# Mutations at the interface between a nanobody and an acylphosphatase

The target is an acylphosphatase from Alphaproteobacteria.

Target sequence: MSVRVIVRGHVQGVGFRAWTAATARSYQLSGWVRNRSDGTVEAIFHGDKDDVSAMLEACEDGPLAARVQAIDTETIDSGQIEPGFRQKPTLMTA

Starting nanobody (VHH), numbered sequentially along the chain: EVQLQASGGGFVQPGGSLRLSCAASGAISGPNGVGWFRQAPGKEREFVSAISNFGGVTHYYADSVKGRFTISRDNSKNTVYLQMNSLRAEDTATYYCAWQVIDPVRGRVTYWGQGTQVTVSS

The two are predicted to dock like this:
């Protein structure tokens, strides 16, 4: 199962990307996480359906310093997703 | 079983200082996050400060406490501290410590301590 999420709120500058990578790896998920220049955090999670669901639930809280206000989730088709979980550079948005 | 004991609260005049402690009991190796929250009567619990360890140690502070409060941790004692300086009346609240643990066996778990009262009044 593969999902794309956009996490909104006070979610940058609070350790969200590092927390996401550690948590996704603990669920043996593949994918990546990055900041967007609009203040959101974007991630792809790929793996077992129940583990992806657990990861999405965890994102509602995030690390202690974060305040998550909304999560937009989209199921996507699996492309070739490399094993492991990575942090990617900030995406500059218009 | 993990139990958190927060202490160090009290009554202090504006401009004063207090040091809060939060000790964990039980068999815990290094949590992924430790921090402090506070709640005044009739208000939502708010974030104060945290130390995160997700591939590196980073310290976080709410804007309202930056420059006045310092969070620290003593790993050998499983204890987190909050040094509060230049206290103001708006810092009056019950302060709670939290420990966040994430692993494949325990999942995502946040342990909360009992609150300790901080009252700043002349």
């Amino acid at each position: 199962m593969s999902v794309r999420v956009i996490v909104r709120g006070h979610v940058q500058g609070v350790g969200f990307r590092a927390w996401t990578a550690a948590t996704a790896r603990s669920y043996q998920l593949s994918g990546w996480v990055r900041n967007r220049s609009d203040g959101t955090v974007e991630a792809i999670f790929h793996g077992d359906k129940d583990d992806v669901s657990a990861m999405l639930e965890a994102c509602e809280d995030g690390p202690l310093a974060a305040r998550v206000q909304a999560i937009d989730t989209e199921t996507i088709d699996s492309g070739q997703i490399e094993p492991g979980f990575r942090q990617k550079p900030t995406l500059m948005t218009a | 079983e993990v139990q958190l004991q927060a202490s160090g609260g009290g009554f202090v005049q504006p401009g004063g200082s207090l040091r809060l402690s939060c000790a964990a009991s039980g068999a815990i190796s290094g949590p992924n996050g430790v921090g402090w929250f506070r709640q005044a009567p009739g208000k939502e619990r708010e974030f104060v400060s945290a130390i995160s360890n997700f591939g590196g140690v980073t310290h976080y502070y709410a804007d309202s406490v930056k420059g006045r409060f310092t969070i620290s941790r003593d790993n050998s004692k499983n204890t987190v501290y909050l040094q509060m300086n230049s206290l103001r009346a708006e810092d009056t609240a019950t302060y709670y410590c939290a420990w966040q643990v994430i692993d494949p066996v325990r999942g995502r778990v946040t342990y909360w301590g009992q609150g300790t009262q901080v009252t700043v009044s002349s």

All structures and binding outcomes described here are computational predictions, and none comes from an assay.

## The Leu64 loop and the neighbouring helices

Ala98Pro, in CDR3 of the binder, is likely a major setback for predicted binding. In the parent, meaning the best design so far, Ala98 only grazes Leu64 in a loop of the target. With proline, the model cannot place the binder with confidence. Proline removes a backbone NH and restricts the chain, so it may distort the base of CDR3. The parent is kept.

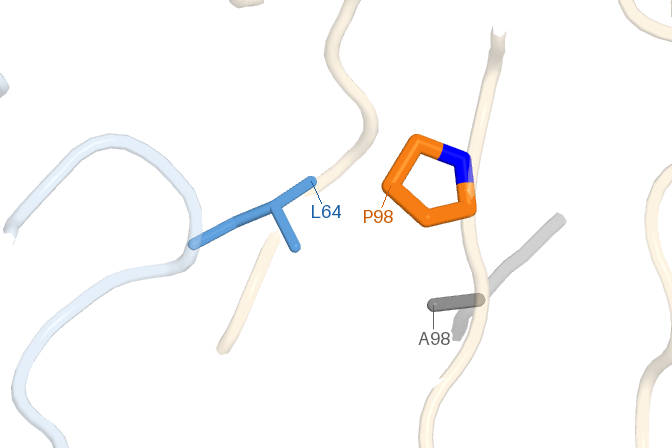
Ala98Pro beside target Leu64, with the old side chain in gray, the new one in orange and target residues in blue. Throughout, dashed lines are the polar contacts of just the one model drawn; the description keeps to bonds found in a majority of the models.

In the presence of Ile102His and Gly107Leu, both in CDR3, predicted binding appears unaffected. Ile102 packs against Trp19 and Thr23 on a target helix, whereas histidine rests on target Ser26 and hydrogen-bonds to it. The new polar contact may offset the lost packing. Leu107, like the glycine before it, only brushes target Tyr27. Neither mutation is retained.

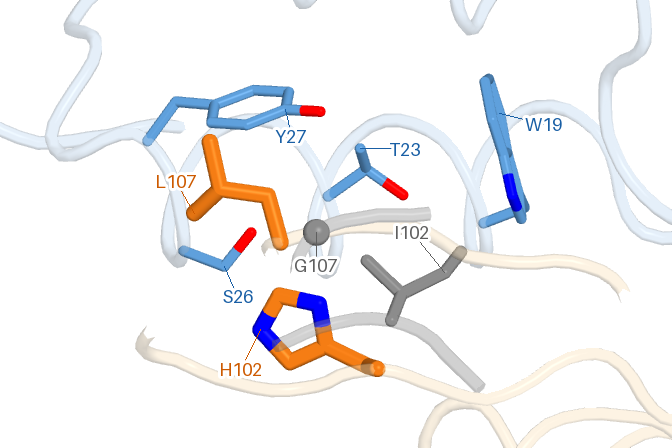
Ile102His and Gly107Leu with target Trp19, Thr23, Ser26 and Tyr27.

Predicted affinity for the Gly33Phe variant goes down. Gly33, in CDR1, lies at the edge of contact with target Leu64, and the phenylalanine variant has no reliable bound pose. An aromatic ring would ordinarily suit a leucine, but there is probably too little room for one here. Gly33 stays.

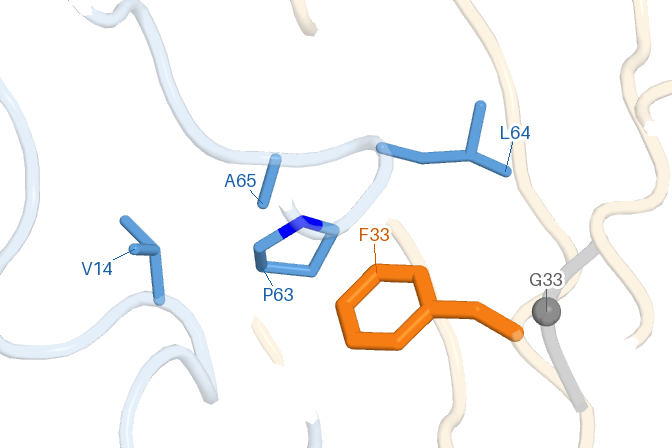
Gly33Phe with target Val14, Pro63, Leu64 and Ala65.

Under Ala50Pro, computed affinity for the target falls sharply. Ala50, at the start of CDR2, is another small residue in marginal contact with target Leu64. No trustworthy complex emerges with proline, which may disrupt the backbone hydrogen bonding of this strand. The mutation is dropped.

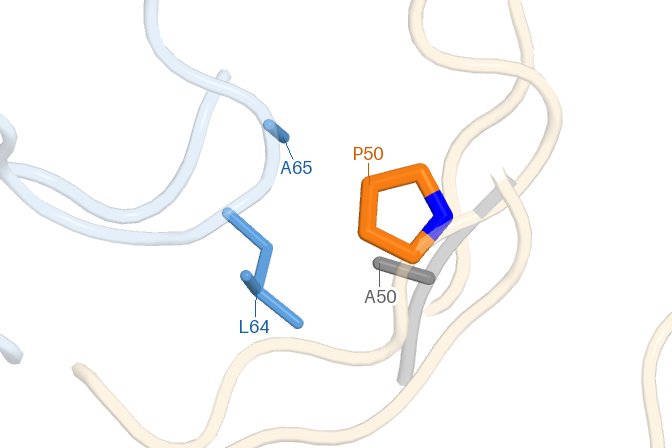
Ala50Pro laid onto the parent's pose, with target Leu64 and Ala65.

Ala50Ile is predicted to weaken binding severely. Isoleucine keeps the backbone NH and offers more hydrophobic surface to target Leu64, yet the pose again becomes uncertain. Its branched side chain may fill space that the leucine needs, suggesting that light contact does not imply spare room. The parent is unchanged.

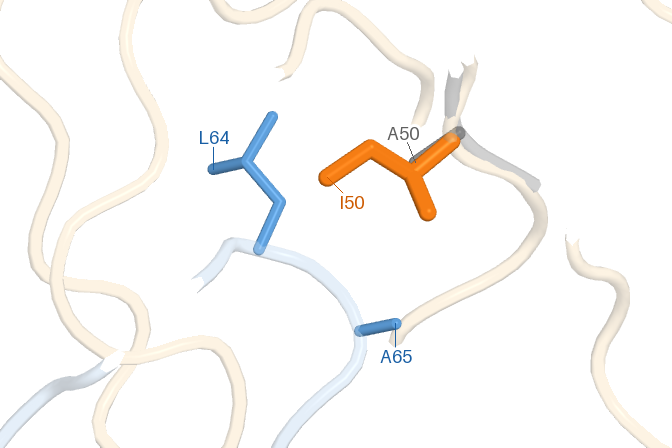
Ala50Ile laid onto the parent's pose, with target Leu64 and Ala65.

The CDR2 pair Ala50Ser and Gly55Glu is likely an improvement in predicted binding. Serine, only slightly larger than alanine, turns the marginal contact with target Leu64 into close packing. Gly55 has no persistent partner, but glutamate reaches out to lie against target Ala18 and hydrogen-bond to Gln87 on a target strand, whose amide suits a carboxylate. Either mutation or both could account for the gain, and both pass into the new parent.

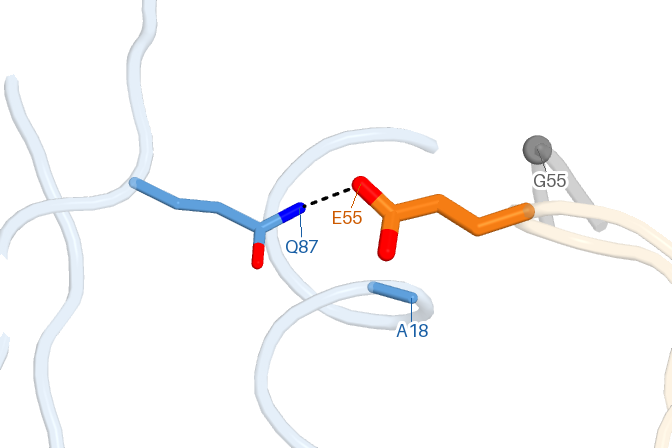
Gly55Glu with target Ala18 and Gln87.

In the presence of Gly35Arg, predicted binding appears greatly diminished. Gly35, in CDR1, sits just within reach of target Leu64, and the arginine variant cannot be docked with confidence. A long, charged side chain would plausibly both crowd the leucine and lose its hydration. Glycine is kept.

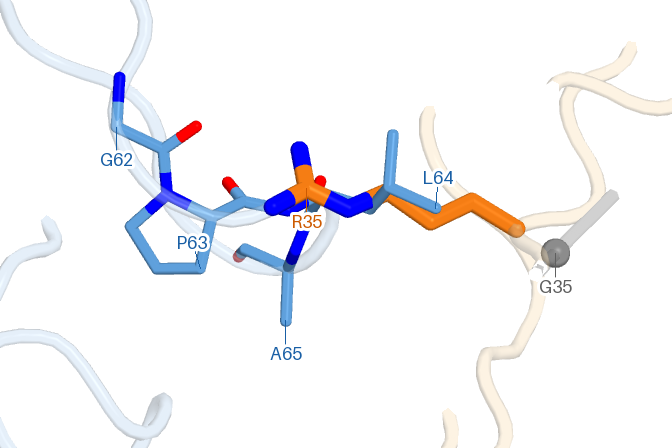
Gly35Arg laid onto the parent's pose, with target Gly62, Pro63, Leu64 and Ala65.

## The surface around Trp19, Asp61 and Gly62

Predicted affinity for the Arg108His variant goes up. In the parent, this CDR3 arginine lies against target Trp19 and Asp61 and forms a salt bridge with the aspartate. Histidine gives up the salt bridge but hydrogen-bonds to Trp19 and packs against both Trp19 and target Ala58, while its backbone hydrogen-bonds to target Tyr27. A compact polar ring seems to fit between these helices better than a flexible charged chain, whose exposed salt bridge may be worth little. His108 is carried forward.

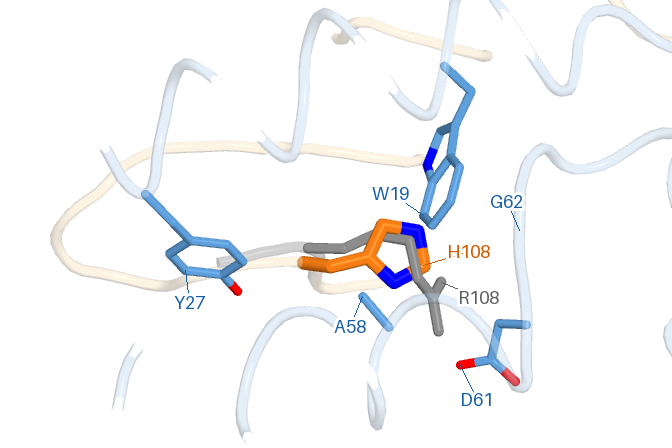
Arg108His with target Trp19, Tyr27, Ala58, Asp61 and Gly62.

Under Gln100Asn, computed affinity for the target goes down. Gln100, in CDR3, packs against target Leu64 and hydrogen-bonds to the backbone of target Gly62. Asparagine keeps the packing but loses the bond, presumably because its amide is one methylene short. A new contact between binder Ile102 and target Ala22 does not make up the difference, and Gln100 stays.

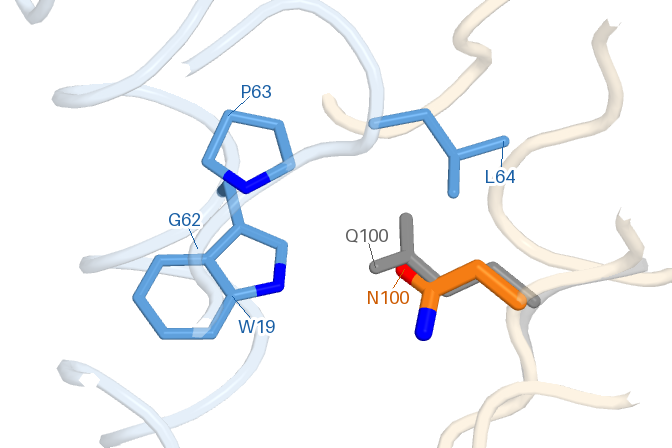
Gln100Asn with target Trp19, Gly62, Pro63 and Leu64.

Gly33Ser has essentially no effect on predicted binding. Serine packs against target Leu64, which glycine only skims, and binder Pro31, Tyr60 and Ile102 gain contacts with target Ala22, Gly15 and Ala22, respectively. Binder Ala98, however, loses its packing on Leu64. Position 33 thus seems to accept a small side chain, unlike phenylalanine, without net benefit. The parent is retained.

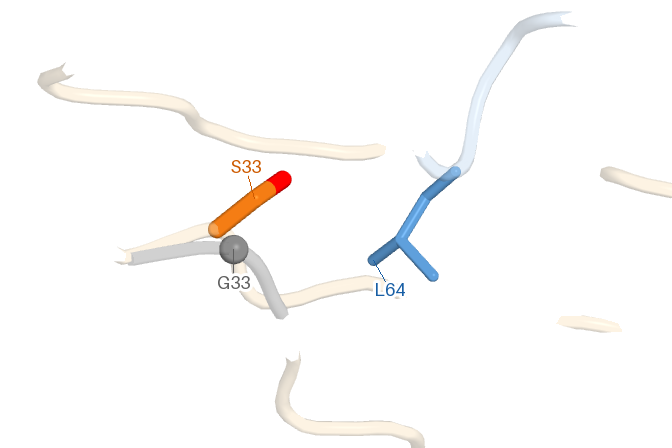
Gly33Ser beside target Leu64.

The combination of Glu55Asp and Gly107Asn is likely a wash for predicted binding. The shorter aspartate still rests on target Ala18 but no longer bonds to Gln87, while Asn107 makes only glancing contact with target Tyr27 and Ala54. Binder Gln100 and Ile102 gain packing on target Pro63 and Ala22, and the His108 backbone loses its bond to Tyr27. The Gln87 bond therefore looks dispensable, although the other shifts could mask its loss. Neither mutation is adopted.

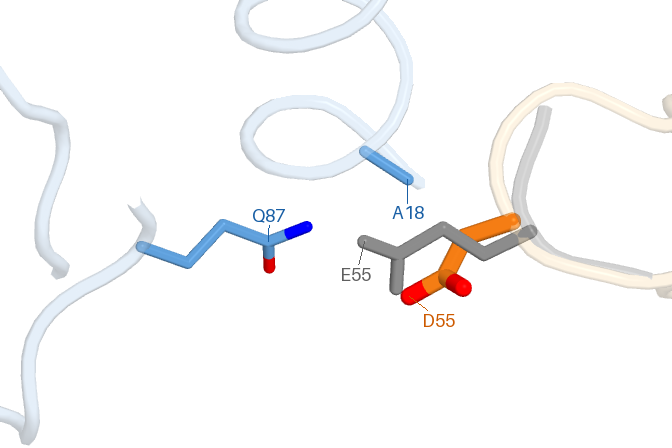
Glu55Asp with target Ala18 and Gln87.

In the presence of Gln100Tyr, predicted binding appears diminished. Tyrosine still packs against target Leu64 and adds packing and a hydrogen bond with target Trp19, but the bond to the Gly62 backbone disappears. Binder His108 also loses its contacts with Trp19 and its backbone bond to Tyr27, although Ile102 gains target Ala22. The ring appears to compete with His108 for the tryptophan. Both replacements of Gln100 forfeit the Gly62 bond, a plausible shared cause of their decline, and glutamine remains.

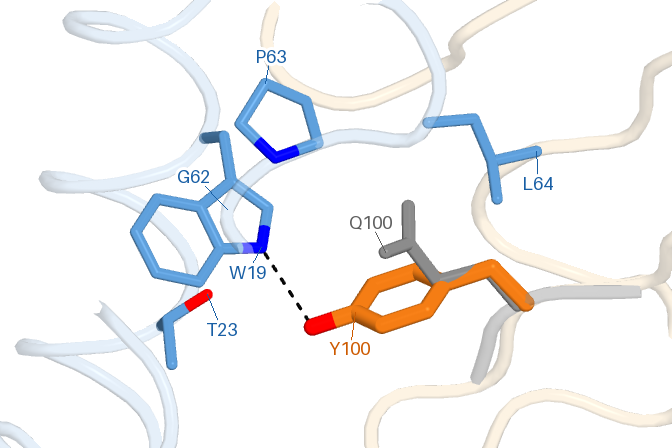
Gln100Tyr with target Trp19, Thr23, Gly62, Pro63 and Leu64.

## The CDR1 and CDR3 contacts from Ser26 to Leu64

Predicted affinity for the variant carrying Gly35Leu and Pro104Asp drops steeply. In the parent, Gly35 grazes target Leu64 and Pro104, in CDR3, grazes target Ser26. The variant yields no dependable pose. Crowding at position 35 would agree with the arginine result, but losing the proline could also loosen CDR3, and the two effects cannot be separated. Both mutations are discarded.

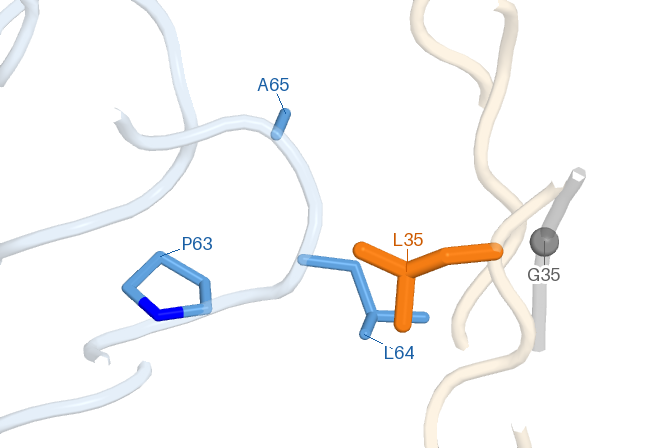
Gly35Leu laid onto the parent's pose, with target Pro63, Leu64 and Ala65.

Under Asp103Tyr, computed affinity for the target holds steady. Both side chains at this CDR3 position make only slight contact with target Ser26, so the position probably faces mostly solvent. Binder Ile102 gains packing on target Ala22, while His108 loses its hydrogen bond to Trp19, suggesting that this bond alone is not decisive. Asp103 is kept.

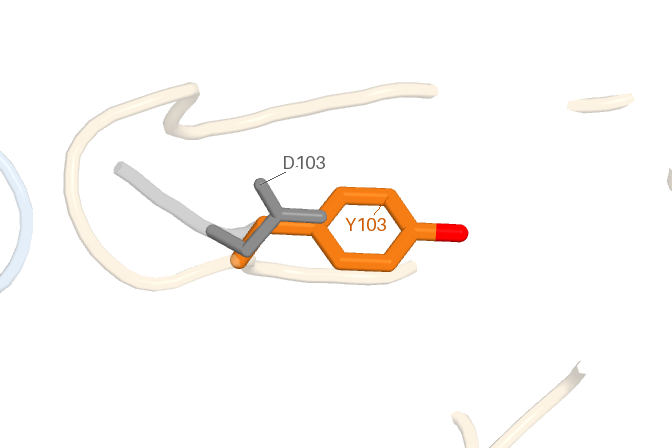
Asp103Tyr, with no target residue near enough to be drawn.

Together, Gly33Asn and Gly35Phe are predicted to weaken binding greatly. Both CDR1 glycines border target Leu64, and with both replaced the binder's placement becomes uncertain. The ring at position 35 is a likely source of crowding, but asparagine may also be too large for position 33, and neither is tested alone. The parent stands.

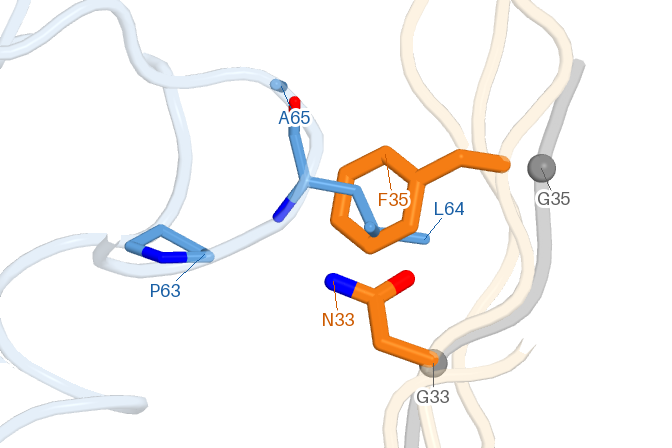
Gly33Asn and Gly35Phe laid onto the parent's pose, with target Pro63, Leu64 and Ala65.

Gly35Glu is likely a severe setback for predicted binding. The light contact between glycine and target Leu64 again gives way to a complex that cannot be modelled with confidence. Since acidic, basic, aliphatic and aromatic residues at this position all accompany large losses, size is a more plausible cause than charge. Gly35 is retained.

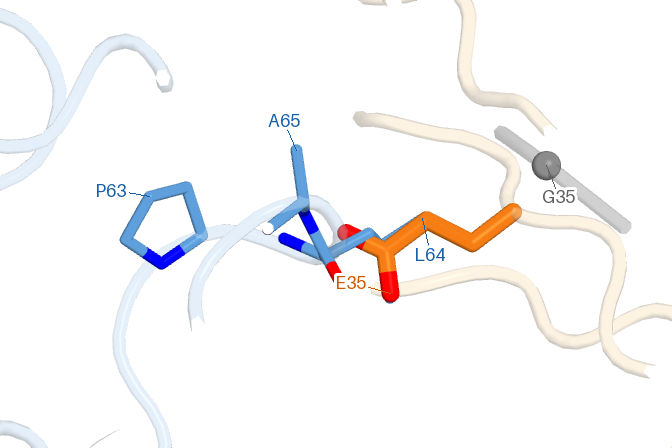
Gly35Glu laid onto the parent's pose, with target Pro63, Leu64 and Ala65.

In the presence of Thr110Ile, predicted binding appears enhanced. Thr110, in CDR3, scarcely reaches target Leu64, whereas isoleucine packs against both Leu64 and target Asp61. It keeps the branched shape of threonine while replacing the hydroxyl with a longer nonpolar arm, which probably covers the leucine from a side where there is room. Binder Ile102 also gains target Ala22, but that contact appears in neutral and poorer variants too and explains little. Ile110 joins the parent.

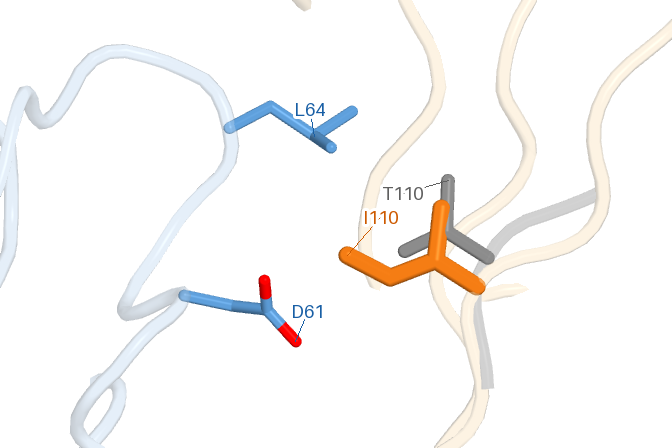
Thr110Ile with target Asp61 and Leu64.

Predicted affinity for the His108Arg variant, which restores the starting residue, goes down. Arginine recovers the salt bridge with target Asp61 and still packs against Ala58 and Asp61, but the packing and hydrogen bond with Trp19 and the backbone bond to Tyr27 are lost. Binder Ile110 also loses its contact with Asp61, while Tyr60 and Gln100 gain packing on target Gly13 and Pro63. The reversal supports the inference that histidine's combined contacts outweigh the ion pair, and His108 stays.

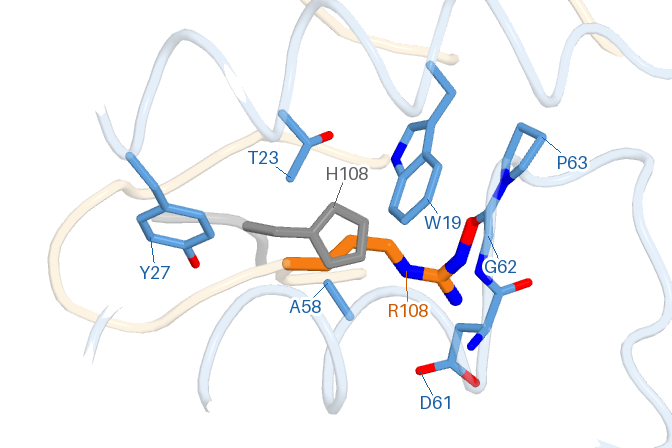
His108Arg with target Trp19, Thr23, Tyr27, Ala58, Asp61, Gly62 and Pro63.

## The interface as a whole

The best design carries Ala50Ser, Gly55Glu, Arg108His and Thr110Ile. It is predicted to bind far better than the starting nanobody, and its interface is modelled with confidence.

Final sequence: EVQLQASGGGFVQPGGSLRLSCAASGAISGPNGVGWFRQAPGKEREFVSSISNFEGVTHYYADSVKGRFTISRDNSKNTVYLQMNSLRAEDTATYYCAWQVIDPVRGHVIYWGQGTQVTVSS

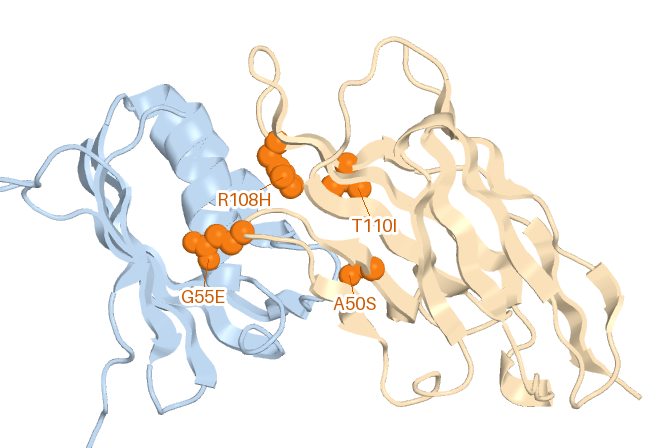
The final complex, with the target in pale blue, the binder in pale orange and the side chains that differ from the start as orange spheres.

The predictions favor a binder that closely surrounds target Leu64. Framework residues Phe37 and Phe47 supply aromatic packing, Ser50 and Ala98 provide small side chains, and a branched hydrophobic residue at 110 covers both Leu64 and Asp61. Position 100 is best served by glutamine, long enough to hydrogen-bond to the target backbone at Gly62 and, in the final model, Leu64. Binder Tyr60 adds packing on target Val14 and Ala65 and a bond to the Gly15 backbone, although it and the two framework phenylalanines are never varied.

Along the target helices, the models favor histidine over arginine at binder position 108, where it engages Trp19, Tyr27, Ala58 and Asp61. Binder Phe54, also unvaried, covers target Ala18, Trp19 and Ala22, and Ile102 lies on Ala22 and Thr23. Glu55 reaches target Ala18 and Gln87, though its individual contribution is unresolved. Binder positions 55, 102, 103 and 107 appear to tolerate the alternatives tried in the neutral variants.

The predictions chiefly disfavor bulk in the tight space beside target Leu64. They favor glycine at binder position 35, glycine or serine at 33, and a residue as small as alanine or serine at 50. They also argue against proline at 50 or 98, and against shortening Gln100 or replacing it with a ring that competes with His108 for target Trp19.